# Side-chain choices in a nanobody against a molybdopterin synthase subunit

The target was the molybdopterin synthase sulfur carrier subunit from a Chloroflexota bacterium.

Target sequence: MFSVKIIFFSILREKLNLREIFIECEKNTTLIQAIEILQKQIDIADYDLKSCMFAVNQKYVENSYILNENDEIAVIPPVSGGSNIIE

Starting nanobody sequence: QLQLVESGGGLVQAGGSLRLSCTASGRSVIMGWFRQGPGKEREFVARINVFSGSTYYADSVKGRFTISRDNAKNTLYLQMNSLKSEDTAVYYCAASLSISASPNVIWDSWGKGTRVTVSS

Predicted starting complex, target first:
Amino acid sequence: MFSVKIIFFSILREKLNLREIFIECEKNTTLIQAIEILQKQIDIADYDLKSCMFAVNQKYVENSYILNENDEIAVIPPVSGGSNIIE
Amino acid sequence: QLQLVESGGGLVQAGGSLRLSCTASGRSVIMGWFRQGPGKEREFVARINVFSGSTYYADSVKGRFTISRDNAKNTLYLQMNSLKSEDTAVYYCAASLSISASPNVIWDSWGKGTRVTVSS
Repeated sequence: MFSVKIIFFSILREKLNLREIFIECEKNTTLIQAIEILQKQIDIADYDLKSCMFAVNQKYVENSYILNENDEIAVIPPVSGGSNIIE
Repeated sequence: QLQLVESGGGLVQAGGSLRLSCTASGRSVIMGWFRQGPGKEREFVARINVFSGSTYYADSVKGRFTISRDNAKNTLYLQMNSLKSEDTAVYYCAASLSISASPNVIWDSWGKGTRVTVSS
């Protein structure tokens, strides 16, 4: 087991009232598997986390990226024509 | 990481009730209560998921204790009814900013505790 950090930005940070959390991962856990754990535990009823962009250590990666200990995952919600109406 | 401050402990007669409170400096994913009786190891009492409201209790307190929280104030409560002398302990608030696929919780923030004494 190893720990990775999830950092929330924009509307997600506001909706959750959380800046960051940690996910405890088994060896060979992929990014998409970690996001599935997140979505089950932190039910954001109106929001699909799979529609976000993800950066690991400040680089965009594929959903199949295999996580490493102390990786920092930024969850970046998409920008839409009405994205600023909620702030 | 979080600062957790318990209150509401005291002396109460067996069969009585107490309500413990814990104020947190910020939001977490899971909050819970632990206790440590005289000469015993710290034991789990109850936990609540901040987002789902899902609760889980130790068998020794099921039906007598209720965990709840006030989301607006980041305040956790433990309502303790039908108290027994065996419930005498220091009660600790705990919080977690960690999740996993496992049911095991990694508790990364702890309060200093509040003492509950149940007299017979």

None of these binders was made or assayed; all structures and effects on binding are predictions.

## The binder loop beside the target's strand

The first variant changed I to D at position 99 of the binder (numbered sequentially, not by an antibody scheme). I99 had nestled among target residues I21, I23, I37, L38 and Q41, its backbone hydrogen-bonded to that of F22 and E24. The mutation was predicted to be severely damaging, and the starting design remained the parent. No reliable binding pose emerged, probably because a carboxylate is costly to bury in a largely hydrophobic pocket.

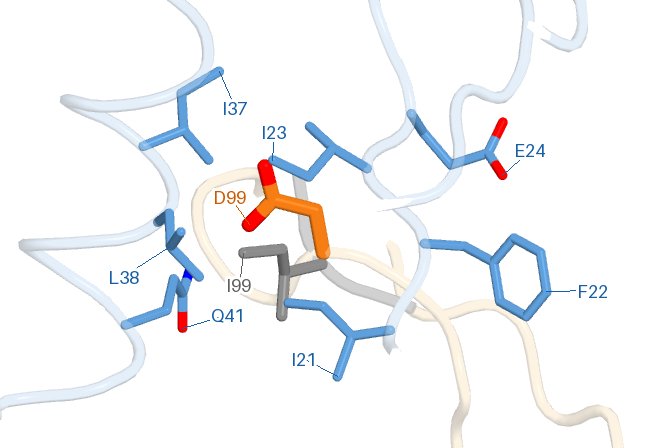
I to D at position 99, overlaid on the parent's pose, with the old side chain gray, the new one orange and target residues including I21, I23, I37 and L38 blue. Here and below, any dashes link polar atoms that lie close in one sampled model; the text goes by what most predictions agree on, which may be fewer bonds.

A to L at position 101 enlarged a side chain that had rested against target I37. This was expected to hurt badly and was dropped. The model could not place the variant with confidence, suggesting that a site suited to a methyl group lacked room for leucine.

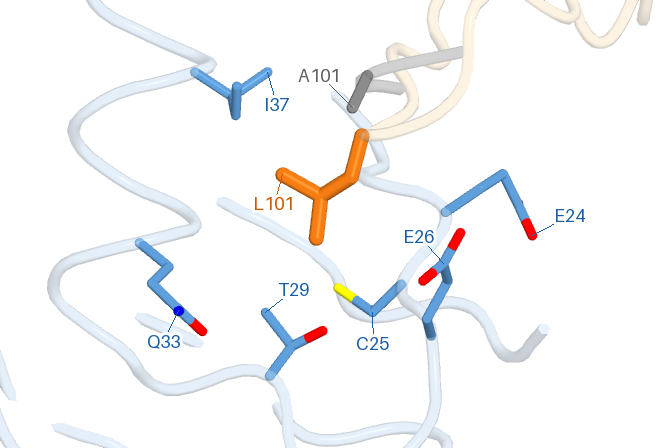
A to L at position 101, near target T29, Q33 and I37.

Binder S100 lay against target E24 and hydrogen-bonded through its backbone to Q41. Changing S to T at position 100 was predicted to be harmful, so serine stayed. The resulting pose was too uncertain to interpret, although threonine's branched side chain may have altered the loop's preferred shape.

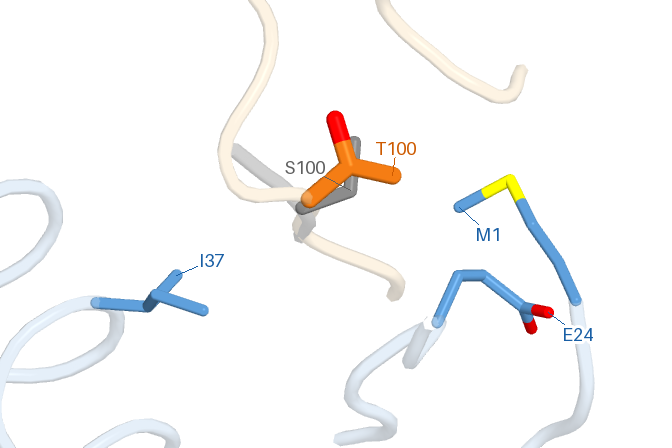
S to T at position 100, with target M1, E24 and I37.

S to G at position 98 removed a side chain that only grazed target F22 and E24. The change was predicted to be very damaging and was not kept. No convincing complex formed in the model. With so little contact to lose, a likelier cause was glycine's flexibility, introduced between binder L97 and I99, which both paired with the target's backbone.

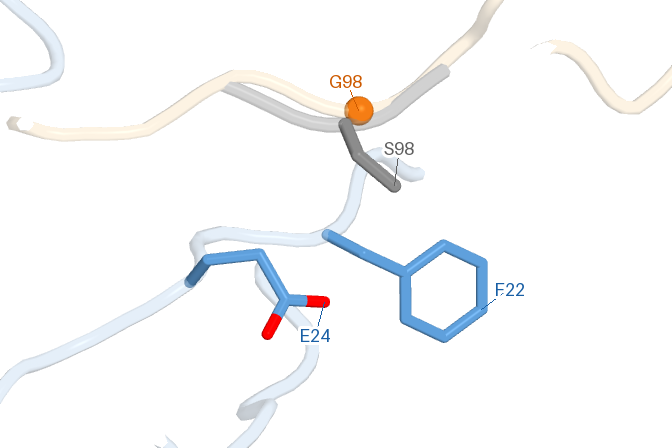
S to G at position 98, beside target F22 and E24.

## The patch around target L16 and I42

One variant combined F to Y at position 51 with S to N at position 52. F51 had contacted target L16, L18 and I42, whereas S52 had no consistent partner. The pair was predicted to be advantageous, and this variant became the parent.

Y51 kept the hydrophobic contacts and added a hydrogen bond to the backbone of target L16, while N52 bonded to the backbone of target K40. Binder R27 gave up its own bond to L16 and settled against target L18. The new hydrogen bonds plausibly supplied the gain, but neither mutation could be credited separately.

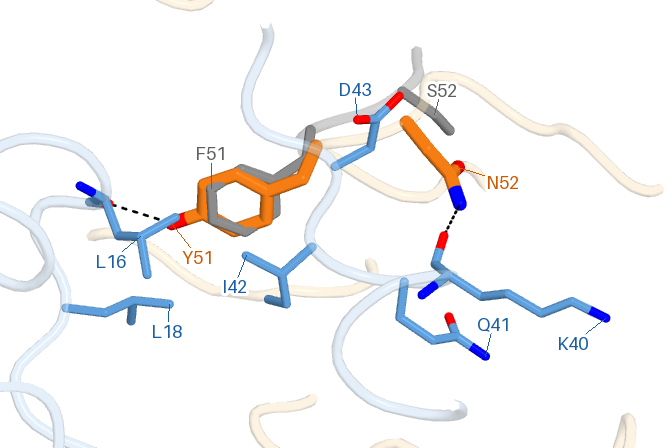
F to Y at position 51 and S to N at position 52, near target L16, L18, K40 and I42.

## The surface around target F22 and E24

I to R at position 106 replaced a hydrophobic residue that had leaned on target E24. The mutation was expected to help and was carried forward. R106 formed a salt bridge with E24, and a positive charge probably suited this acidic neighbor better than a hydrocarbon did.

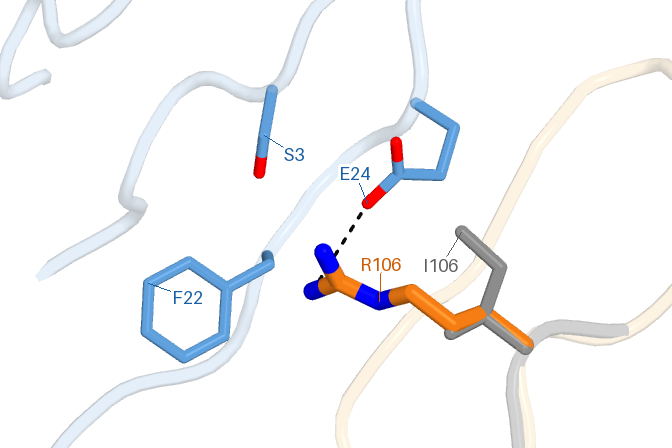
I to R at position 106, with target S3, F22 and E24.

L to F at position 97 altered a residue that engaged target F22 backbone to backbone. It was predicted to be tolerated, without clear benefit, and the parent kept leucine. F97 preserved the pairing and reached target L18. Binder S98 gained contact with target F22, and binder S100 and R106 gained hydrogen bonds to the target's E24 backbone and S3, respectively. Binder V29, however, lost touch with target I42, which may have offset these additions.

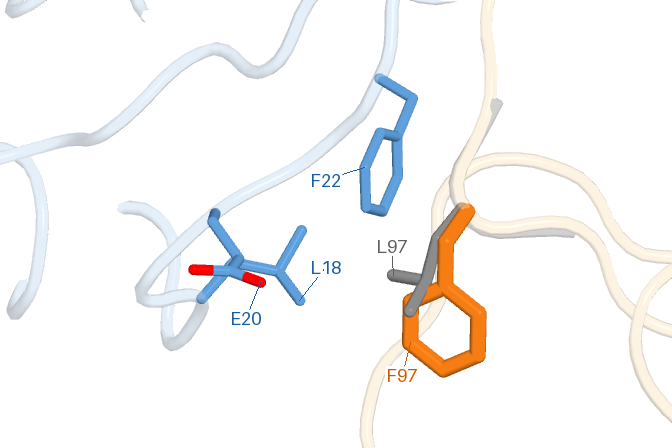
L to F at position 97, with target L18, E20 and F22.

S to T at position 98 added a methyl group to the serine that skimmed target F22 and E24. Predicted to be harmless but no improvement, it was not adopted. T98 lay more fully against both residues and binder R106 packed against E24, while binder V29 lost contact with target I21. Gains and losses may again have balanced.

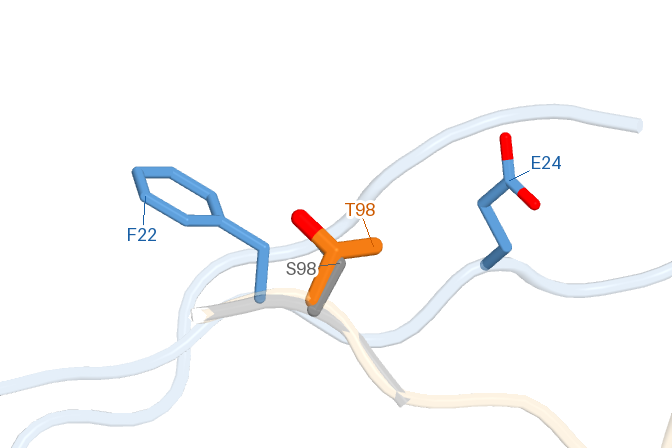
S to T at position 98, beside target F22 and E24.

S to Y at position 98 put an aromatic ring in place of the same lightly engaged serine. This mutation was predicted to be helpful, giving a new parent. Y98 packed against target F22 and E24, and binder R106 exchanged its salt bridge with E24 for simple packing. The ring probably covered this surface more fully than serine or threonine could, enough to outweigh the lost ion pair.

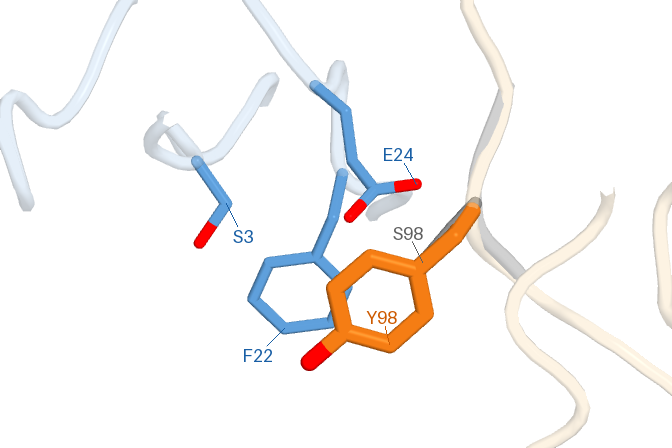
S to Y at position 98, with target S3, F22 and E24.

Y to R at position 98 then swapped the ring on target F22 and E24 for a long, positive side chain. The exchange was predicted to be tolerated, about level with the parent, so tyrosine remained. R98 kept both contacts, hydrogen-bonded to target S3 and formed a salt bridge with E24, and binder R106 regained its own bridge. The cost of stripping water from these charged groups may have cancelled the benefit of their new bonds.

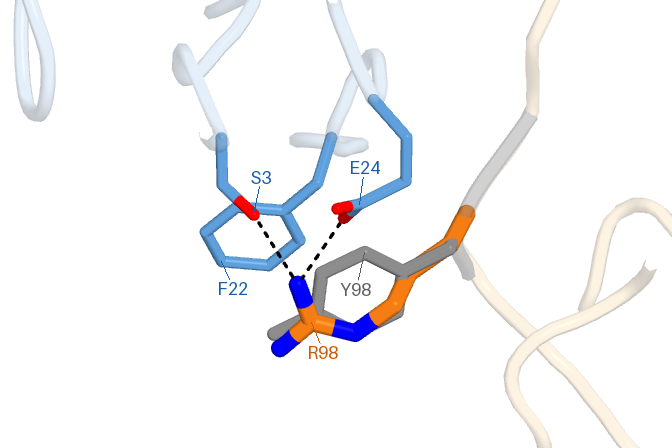
Y to R at position 98, with target S3, F22 and E24.

Another variant paired Y to R at position 98 with R to K at position 106. In the parent, both residues touched target E24, and Y98 also covered F22. Together the mutations were predicted to be harmless, but they offered no advantage and were set aside. R98 made the same contacts as before, while K106 scarcely reached E24. Close contact from position 106 thus seemed dispensable, at least when R98 paired with the glutamate.

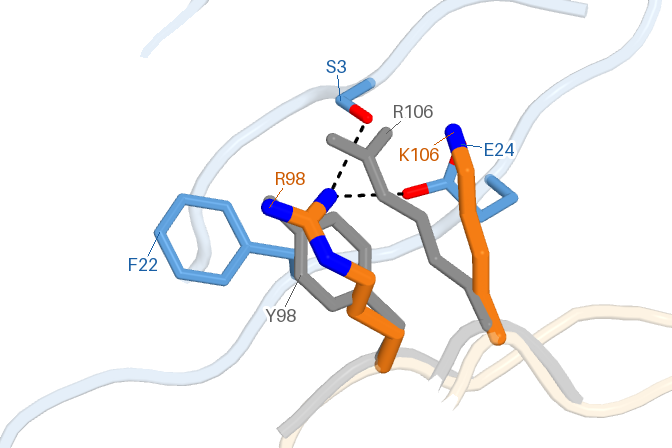
Y to R at position 98 and R to K at position 106, with target S3, F22 and E24.

## Across the strand and its hydrophobic neighbors

Y to P at position 51 was combined with R to S at position 106. Y51 had contacted target L16, L18 and I42 and bonded to the L16 backbone, while R106 had rested on E24. The combination was expected to hurt greatly and was discarded. It yielded no dependable pose, and this variant alone could not show which mutation was responsible.

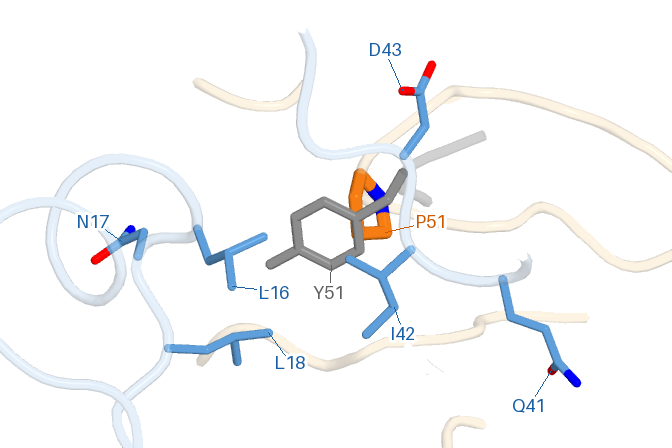
Y to P at position 51 in the double variant, near target L16, L18 and I42.

Made alone, Y to P at position 51 removed the same ring and hydroxyl from the target's L16 patch. It too was predicted to be highly damaging, and the parent stood. P51 still touched target L16 and I42 but lost L18 and the hydrogen bond. Binder N49 and N52 also lost their bonds to target Q41 and the K40 backbone, suggesting that proline distorted the loop. Proline was therefore enough to account for the double variant's result, leaving the effect of S106 unknown.

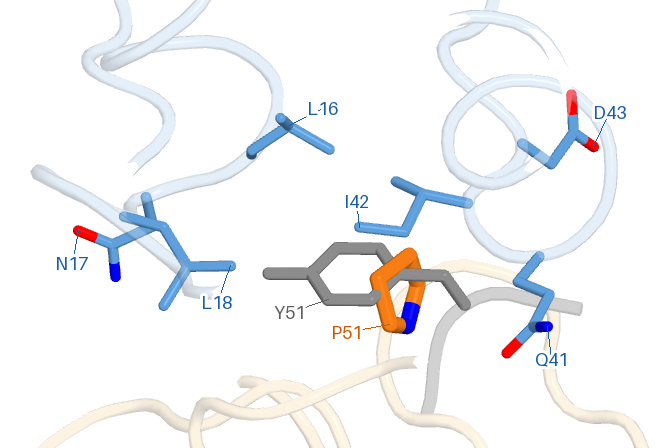
Y to P at position 51 alone, near target L16, L18, Q41 and I42.

Y to D at position 98 substituted a short acidic side chain for the ring lying on target F22 and E24. This was predicted to be very harmful and was rejected. No trustworthy pose was found. Aspartate probably repelled E24 while offering little surface to F22.

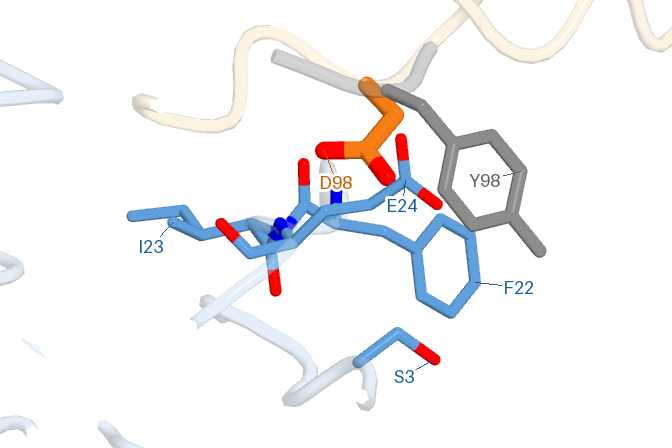
Y to D at position 98, overlaid on the parent's pose, with target S3, F22, I23 and E24.

I to Y at position 99 came together with S to T at position 100. I99 had filled the pocket formed by target I21, I23, I37, L38 and Q41, and S100 had contacted E24 and Q41. The pair was predicted to be strongly damaging, and neither mutation was kept.

Y99 preserved the backbone pairing but traded target I23 and I37 for I42. T100 gained a hydrogen bond to E24 and lost the one to Q41, while binder Y98 and A101 lost their packing on target E24 and I37, respectively. Tyrosine may have been too bulky for the pocket, but T100 had already been unfavorable in an earlier parent, so the blame could not be divided.

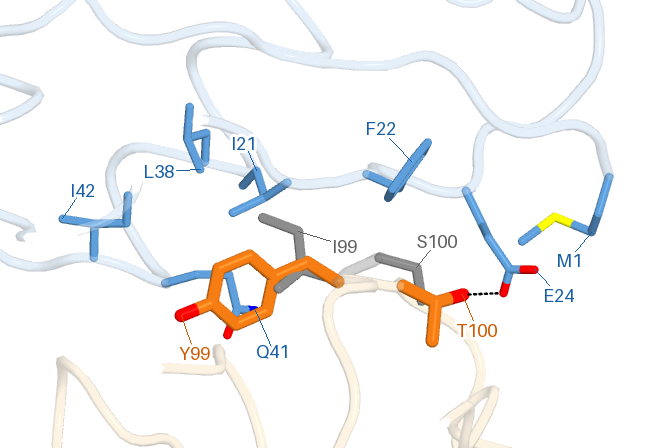
I to Y at position 99 and S to T at position 100, near target I21, E24, L38, Q41 and I42.

V to T at position 29 replaced a methyl group with a hydroxyl in a side chain touching target I21 and I42. The mutation was expected to hurt severely, and valine was retained. T29 kept both contacts, though binder N49 lost a hydrogen bond to target Q41. The contacts hardly explained so large an effect; burying a hydroxyl against isoleucines may have been the main cost.

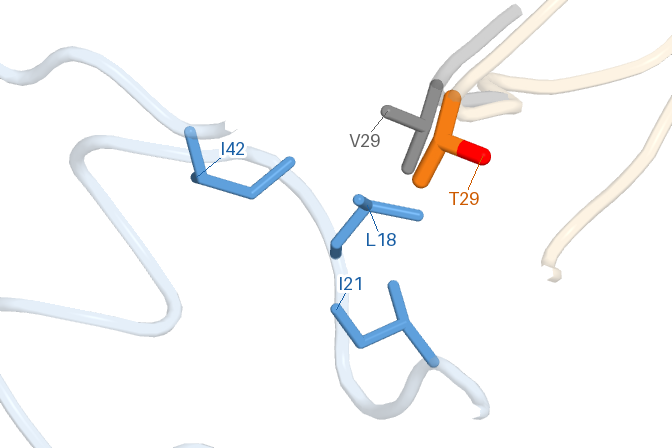
V to T at position 29, with target L18, I21 and I42.

## The whole interface

The best design carried F to Y at position 51, S to N at position 52, S to Y at position 98 and I to R at position 106. Together these were predicted to be highly advantageous relative to the start, and the interface was modelled with confidence.

Final nanobody sequence: QLQLVESGGGLVQAGGSLRLSCTASGRSVIMGWFRQGPGKEREFVARINVYNGSTYYADSVKGRFTISRDNAKNTLYLQMNSLKSEDTAVYYCAASLYISASPNVRWDSWGKGTRVTVSS

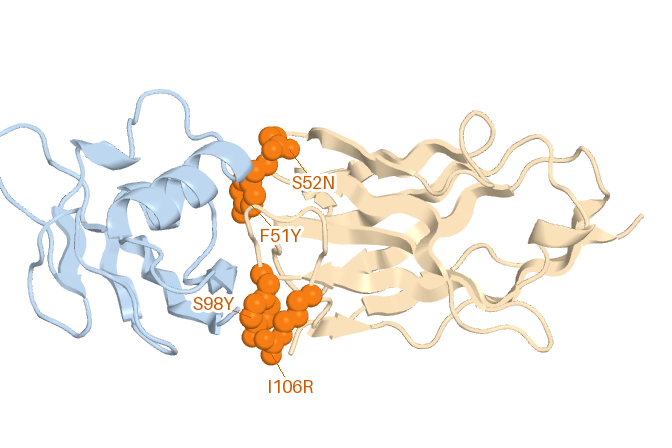
The final complex, with the target pale blue, the binder pale orange and side chains that differ from the start as orange spheres.

The predictions favored a binder that paired its backbone, at positions 97 and 99, with target F22 and E24 and set I99 into the adjoining hydrophobic pocket, followed by the small S100 and A101. Position 98 did best with a large side chain, tyrosine or arginine, lying across F22 and E24. Position 106 favored arginine over isoleucine and accepted lysine alongside R98, while position 97 accepted leucine or phenylalanine.

On the neighboring patch, the predictions favored nonpolar V29 against target I21 and I42, and an aromatic ring at position 51 over L16, L18 and I42. Binder R27, N49, Y51 and N52 surrounded these contacts with hydrogen bonds to the target's backbone.

They disfavored aspartate at position 98 or 99, glycine at 98, proline at 51, polar threonine at 29 and the bulkier replacements tried at 99 to 101. Extra contacts alone did not ensure better predicted binding: the favored mutations preserved the hydrophobic core and backbone pairing while adding complementary chemistry around them.